Engineer: The target is the Mce-associated membrane protein from Pseudonocardia.

Target sequence: MYADFFRVSQDANAAPTARDWTAELRQLARGQALDAAVLDVQNYASLSARVDGRLGQAPAVDPAVPATNDKVSVLDCLDATGVRVLTADGRQLGDQANQSPRYRYRAEVVRDGDRWWVERAIPAPEEPC

Starting minibinder sequence: MTEKEKKRLKEALEILSKKPILIKDAIKEMKEKGYTDKEIELALEEYGKIHGSPSFYQLAKIL

Predicted starting complex, target first:
């Protein structure tokens, strides 16, 4: 469920107006993770912007947080090398000169009944990896 | 930050937290309330970090 959520979120930010990404994200995520992902897509869409490039990943179960039958904590290292925010006409937005290209990302995946959901997903851009 | 700047940032974050808000609408509302472009940039960046929404701090530089 975590990998699917991350992939769909990336697809949504790459082409925010291509389809109803909120409906797809609701099948994978809840809580803060859903709210933040939907808001990101809406922000990019409202500004006629998109994310160009794909974040690299190195996900693992966070060894510092004991897993339970109902909850798994994921610790990831994202690689934003070459990832850019572009306008529809190809102009780059944002300041990329002072960004760490690799940073930590933490997620919580929770089970409710027979299904797993991404409940939280928090980037830590001040925490390089 | 000075104590005055911290207070203004807290006030700005309270405005942004009243309802789900898009970056463009947040900028418009804060300008109407008299915030400077720098104050708006700081508030958007902090909001994005608190709520885990990277578009806010990635796009705050559009000001």
């Amino acid at each position: 469920m975590y990998a699917d959520f991350f992939r769909v979120s990336q697809d949504a930010n790459a082409a925010p107006t291509a389809r109803d990404w909120t409906a797809e994200l609701r099948q994978l995520a809840r809580g803060q993770a859903l709210d933040a992902a939907v808001l990101d897509v809406q922000n990019y869409a409202s500004l006629s912007a998109r994310v160009d490039g794909r974040l690299g990943q190195a996900p693992a179960v966070d060894p510092a947080v004991p897993a339970t039958n109902d909850k798994v904590s994921v610790l990831d290292c994202l690689d934003a090398t070459g990832v850019r925010v572009l306008t529809a006409d190809g102009r780059q937005l944002g300041d990329q000169a002072n960004q760490s290209p690799r940073y930590r990302y933490r997620a919580e995946v929770v089970r409710d009944g027979d299904r797993w959901w991404v409940e939280r997903a928090i980037p830590a851009p001040e925490e390089p990896c | 930050m000075t104590e005055k700047e911290k207070k203004r940032l807290k006030e700005a974050l309270e405005i942004l937290s009243k309802k789900p808000i898009l970056i463009k609408d947040a900028i418009k509302e804060m300008k109407e309330k008299g915030y400077t472009d720098k104050e708006i940039e700081l508030a958007l960046e902090e909001y994005g970090k608190i709520h885990g929404s990277p578009s806010f701090y990635q796009l705050a530089k559009i000001l």

Analyst: All structures and binding effects discussed here come from computer prediction, not from laboratory measurement.

Engineer: Would a binder with L59W and K61Y bind better or worse than the starting design?

Analyst: Worse, by prediction. Binder Leu59 rests against target Tyr44, Val85 and Leu93, and binder Lys61 against target Gly94 and Asp95. The mutant cannot be placed reliably. Large aromatic rings may crowd these surfaces, though either mutation could be responsible. The starting design remains the incumbent.

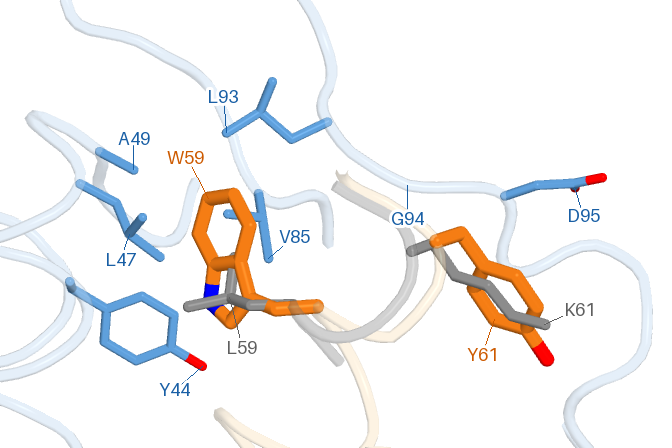
L59W and K61Y near target Tyr44, Val85, Leu93 and Asp95, with old side chains gray, new ones orange and target residues blue. In every panel, a dashed line is a polar contact in that particular model; some don't hold up in repeat predictions, and the text doesn't count them.

Engineer: Does binding rise after P54S?

Analyst: No, predicted binding stays flat. Binder Pro54, in the fourth helix, touches target Asp40 and Pro123. Serine gives up that packing but, unlike proline, has a backbone NH, and its backbone hydrogen-bonds to Asp40. Gain and loss may cancel, and the incumbent stands.

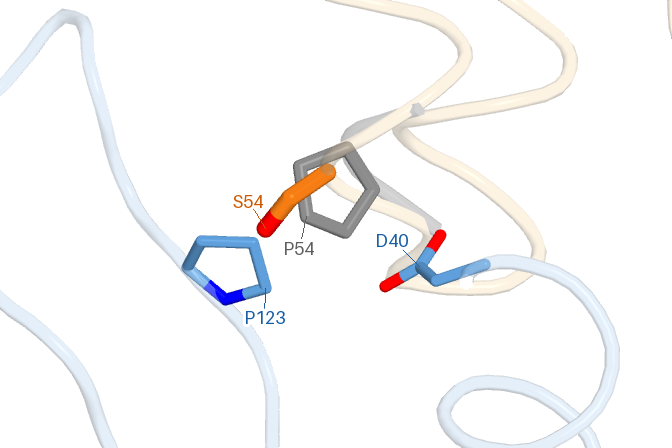
P54S beside target Asp40 and Pro123.

Engineer: Would you expect I23V with P54I to destabilise the complex?

Analyst: No, the complex is likely stabilised. Binder Val23 keeps isoleucine's packing and backbone hydrogen bond with target Asn43. Binder Ile54 makes the backbone bond to target Asp40, as serine does, while also lying against target Tyr103 and Pro123. Combining that bond with nonpolar bulk plausibly helps, although Val23 may contribute and other contacts shift. Both mutations enter the incumbent.

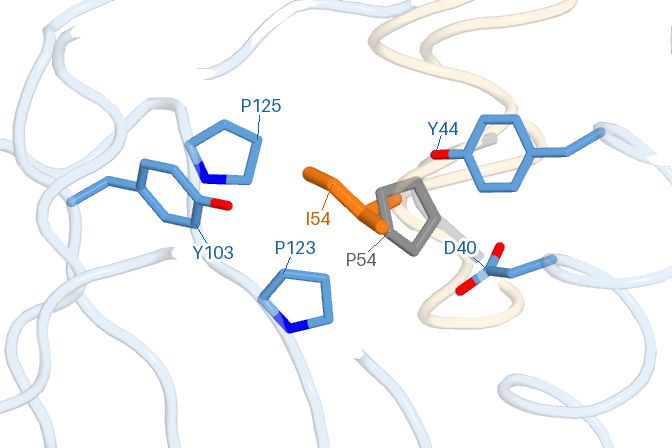
P54I with target Asp40, Tyr103, Pro123 and Pro125.

Engineer: Should I prioritize S53N when choosing binders to make?

Analyst: There is no particular reason to, as predicted binding is unchanged. Binder Ser53, in the loop before the fourth helix, hydrogen-bonds to target Asp40. Asparagine does too, and also touches target Ala36 and bonds to its backbone. However, binder Ile54 loses its bond to Asp40, perhaps offsetting the gain. Ser53 stays.

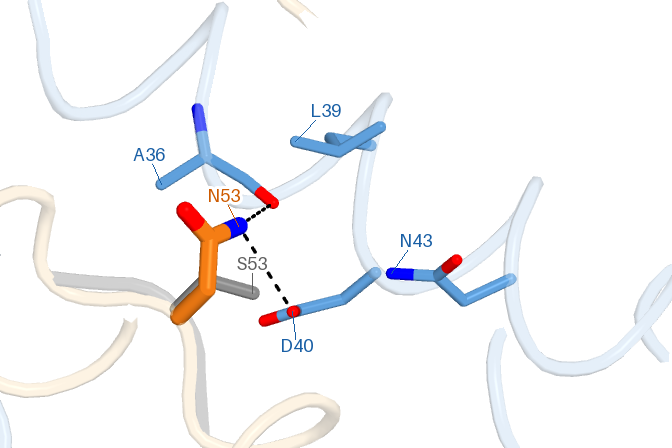
S53N near target Ala36 and Asp40.

Engineer: Would S55R bind better or worse than the incumbent?

Analyst: It is predicted to bind worse. Binder Ser55 nestles among target Asp40, Asn43 and Tyr44, hydrogen-bonding to Asp40 and Asn43. With arginine, no dependable binding position emerges. A positive charge might seem suited to Asp40, but the long side chain probably cannot fit where the small hydroxyl does. Ser55 is retained.

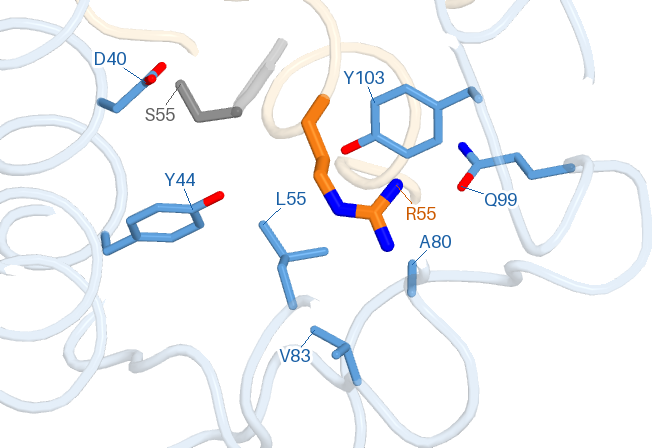
S55R laid onto the earlier design's pose, near target Asp40, Tyr44 and Tyr103.

Engineer: Does binding rise after I54D, S55D and F56Y together?

Analyst: No, predicted binding falls sharply. In the incumbent, binder Ile54 and Ser55 engage target Asp40, and binder Phe56 leans on target Leu39. The mutant's placement is too uncertain to assign contacts. Putting aspartates beside Asp40 would invite charge repulsion and remove isoleucine's nonpolar surface, but the individual effects are unresolved. None is kept.

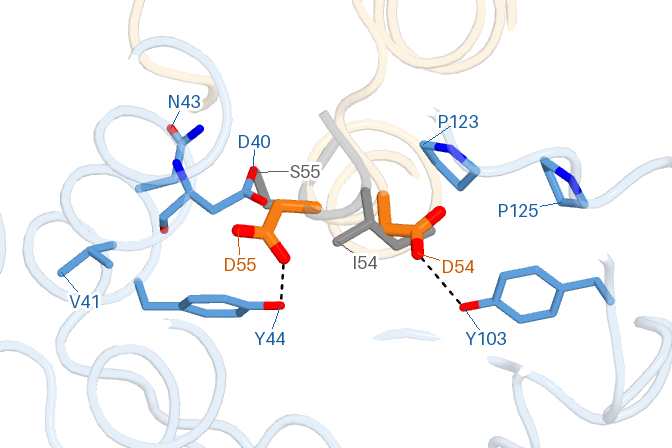
I54D and S55D near target Asp40, Asn43, Tyr44 and Pro123.

Engineer: Would E41K with Q58R destabilise the complex?

Analyst: No, the prediction is a more stable complex. Binder position 41, in the third helix, has no lasting target contact with either residue. Binder Gln58 touches target Val85 and hydrogen-bonds to target Tyr44. Arginine keeps the Val85 contact and bonds to target Tyr103 instead, while binder Lys61 now meets target Gln96. Arginine's reach may help, as may a more positive binder facing an acidic target. Both mutations are carried forward.

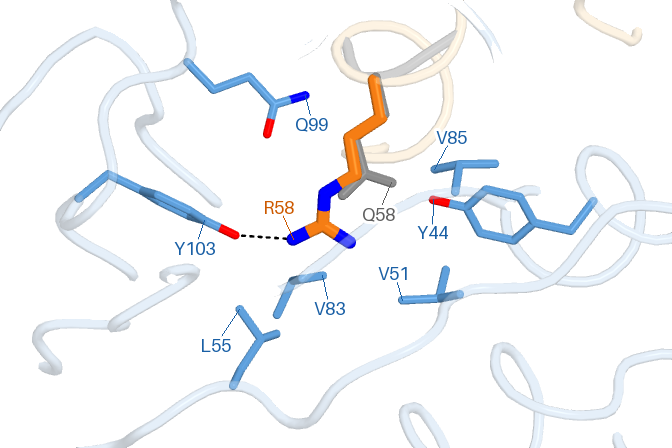
Q58R among target Tyr44, Val85 and Tyr103.

Engineer: Should I prioritize F56L with R58K?

Analyst: No, deprioritize it, because predicted binding falls. Binder Leu56 still touches target Leu39. Binder Lys58 still touches target Val85, but hydrogen-bonds to target Gln99 in place of Tyr103. Binder Ile54 also loses contact with target Pro125, and binder Glu46 ends up near the like-charged target Glu126. Preserving hydrophobicity and charge appears insufficient here, and the incumbent holds.

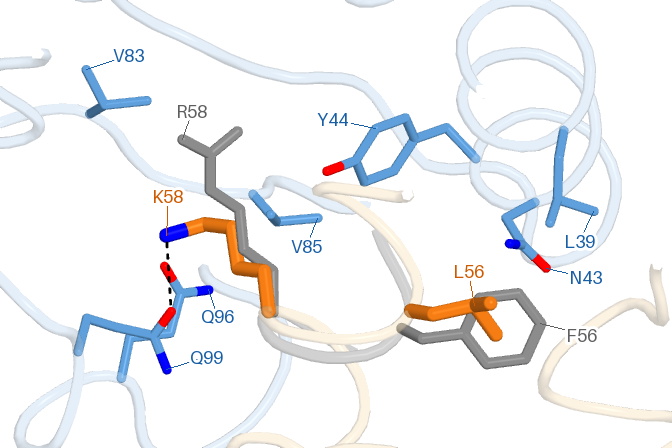
F56L and R58K with target Leu39, Val85 and Gln99.

Engineer: Would Y35F, E45L and K61G together bind better or worse than the incumbent?

Analyst: Better, according to the prediction. Binder loop position 35 stays off the interface. Binder Leu45 reaches target Asn98, where glutamate has no steady contact. Binder Gly61 gives up lysine's contact with target Gln96 and only grazes target Gly94 and Asp95. Meanwhile, binder Arg58 gains hydrogen bonds to target Tyr44 and, backbone to backbone, Asp95, and binder Leu59 regains contact with target Leu93. Removing the lysine side chain may let the target loop approach, though the credit cannot be divided. All three join the incumbent.

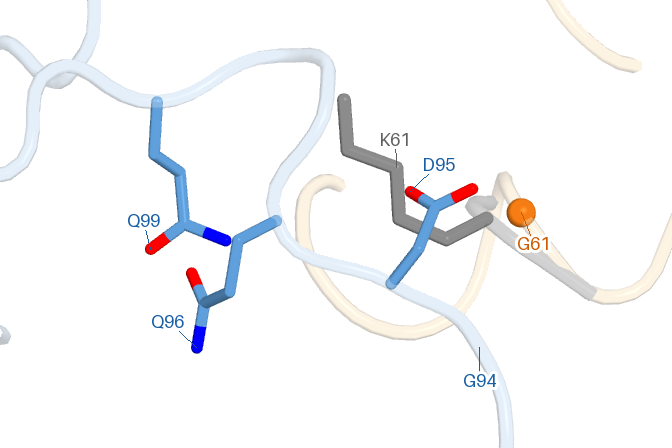
K61G beside target Gly94, Asp95 and Gln96.

Engineer: Does binding rise after I21A with L45Q?

Analyst: No, it is predicted to fall. Binder loop residue 21 only brushes target Leu39 as either isoleucine or alanine. Binder Gln45 loses leucine's contact with target Asn98, and binder Arg58 loses its bonds to target Tyr44 and Asp95. Those losses may matter, or alanine may support the binder's own fold less well. Neither mutation is adopted.

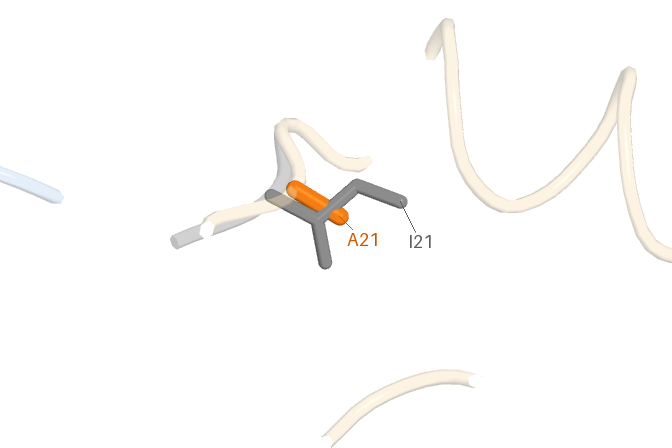
I21A, with no target residue close enough to be drawn.

Engineer: Would you expect M30L with L45K to destabilise the complex?

Analyst: No, its stability likely stays the same. Binder position 30, in the second helix, has no steady target contact before or after. Binder Lys45 loses leucine's contact with target Asn98, and binder Lys24 lets go of target Ser46 and Leu47. In exchange, binder Tyr57 touches and hydrogen-bonds to target Glu126. These shifts may balance, and the incumbent is unchanged.

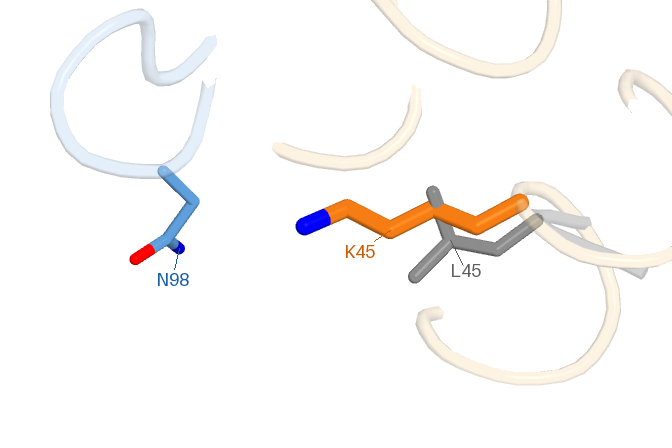
L45K near target Asn98.

Engineer: Should I prioritize L22V?

Analyst: Not especially, since predicted binding is about the same. In this binder loop, valine touches target Gln42 and Asn43 just as leucine does, so the shorter side chain seems sufficient. Binder Phe56 gains contact with Asn43, while binder Lys24 loses a hydrogen bond to the backbone of target Ser46. Leu22 stays.

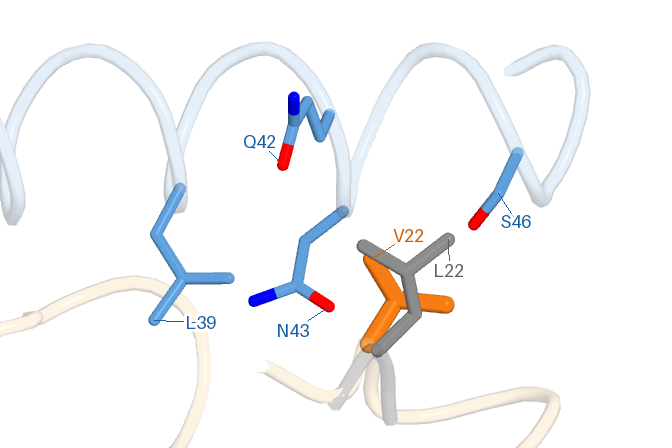
L22V beside target Gln42 and Asn43.

Engineer: Would F56N with R58M bind better or worse than the incumbent?

Analyst: Far worse, by prediction. Binder Asn56 loses phenylalanine's contact with target Leu39 and only skims target Asn43. Binder Met58 touches target Val85 and Gln96, but lacks arginine's hydrogen bonds to target Tyr44 and the Asp95 backbone. Binder Ile54 also shifts off target Tyr103 and Pro125. Losing both a nonpolar ring and a strong hydrogen-bond donor plausibly explains the drop. The pair is discarded.

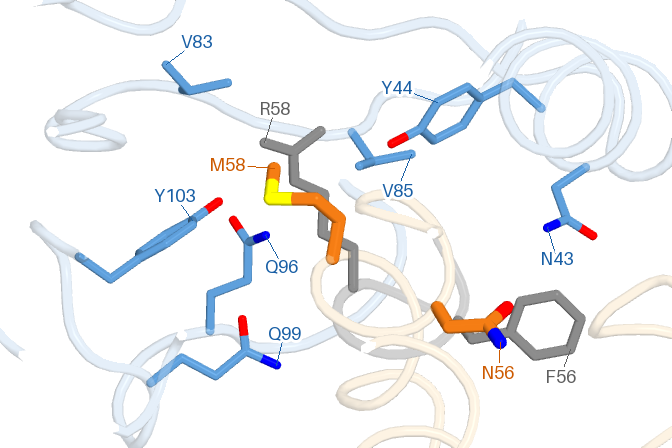
F56N and R58M with target Asn43, Tyr44, Val85 and Gln96.

Engineer: Does binding rise after S55V, Y57L and R58W?

Analyst: No, the prediction shows a steep fall. These mutations remove the hydroxyl of binder Ser55 from beside target Asp40 and Asn43, the ring of binder Tyr57 from target Pro125, and binder Arg58 from target Tyr44 and Val85. No trustworthy arrangement of the complex results. Lost hydrogen bonds and tryptophan's bulk are both possible causes. The incumbent remains.

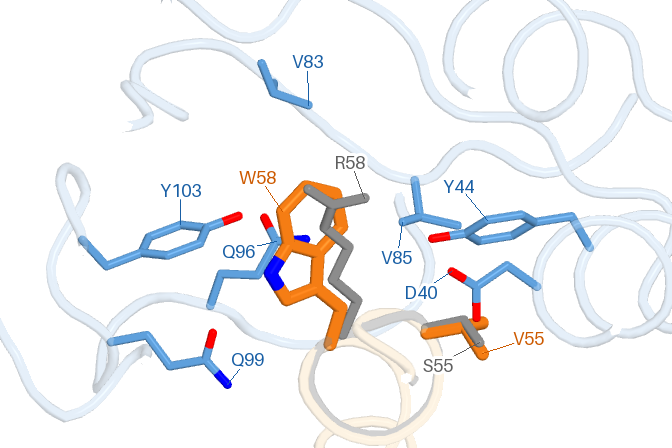
S55V and R58W near target Asp40, Tyr44 and Val85.

Engineer: Would M30L alone destabilise the complex?

Analyst: No, it is predicted to stabilise it. Neither methionine nor leucine at binder position 30 holds a target contact, so the effect is presumably indirect. Binder Tyr57 gains contact with target Gln99 and a hydrogen bond to the backbone of target Ser100, and the backbone of binder Arg58 bonds to Gln99. Other interactions lapse, including binder Leu45 with target Asn98, so the contacts do not fully explain the gain. The result suggests that L45K masks this benefit in the earlier pairing. Leu30 enters the incumbent.

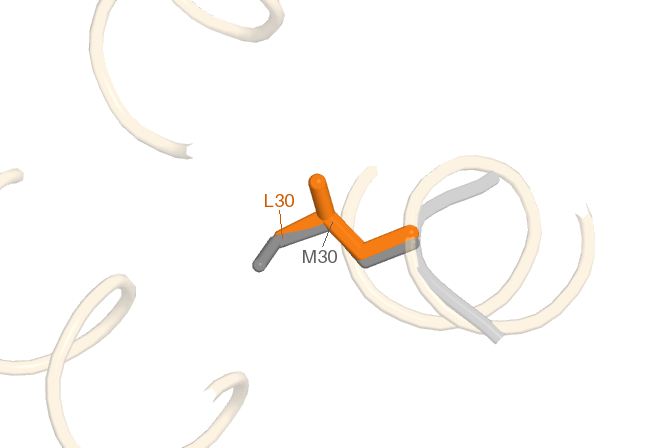
M30L, with no target residue near enough to be drawn.

Engineer: Should I prioritize Y57N?

Analyst: There is no real reason to, as expected binding holds level. Binder Tyr57 touches target Gln99 and Pro125 and bonds to the Ser100 backbone. Asparagine keeps Pro125, touches target Asn98, and hydrogen-bonds to its backbone and to Gln99. Binder Arg58 exchanges its Gln99 bonds for one to target Tyr44. This loop seems to accept alternative polar partners, and Tyr57 stays.

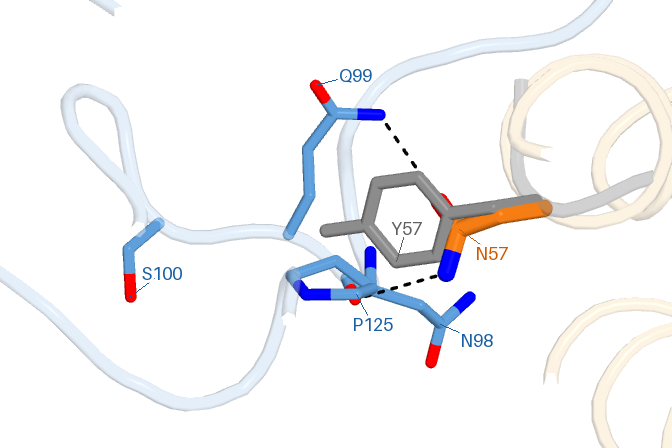
Y57N among target Asn98, Gln99, Ser100 and Pro125.

Engineer: Which design comes out best overall?

Analyst: The incumbent carrying I23V, M30L, Y35F, E41K, E45L, P54I, Q58R and K61G. It is predicted to bind far better than the starting design, with a confidently modelled interface.

Final sequence: MTEKEKKRLKEALEILSKKPILVKDAIKELKEKGFTDKEIKLALLEYGKIHGSISFYRLAGIL

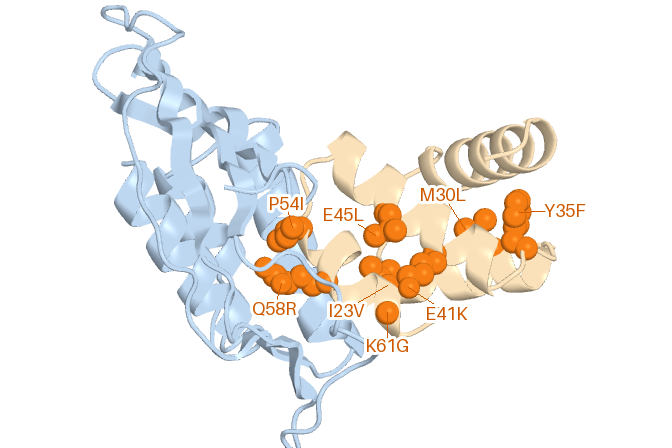
The whole final complex, with the target pale blue, the binder pale orange and side chains that differ from the start as orange spheres.

Engineer: What does this target want from a binder?

Analyst: The predictions favor an interface carried by the binder's fourth helix, supported by binder Leu22 and Val23 near target Asn43. At its centre, they favor a small hydroxyl at binder position 55, bonding to target Asp40 and Asn43. They also favor nonpolar Ile54 against target Tyr103 and Pro123, Phe56 against target Leu39, and Arg58 reaching target Val85 and nearby hydrogen-bond partners. Binder Leu59 beside target Tyr44 and a minimal residue at 61 beside target Asp95 complete the pattern. Most of these preferences are inferred from combined mutations.

Binder positions 22, 53 and 57 tolerate valine, asparagine and asparagine respectively, and Leu30 is predicted to help from outside the interface. The predictions argue against arginine at 55, aspartates crowded near target Asp40, large aromatics at 59 and 61 together, and replacing Phe56 and Arg58 at once.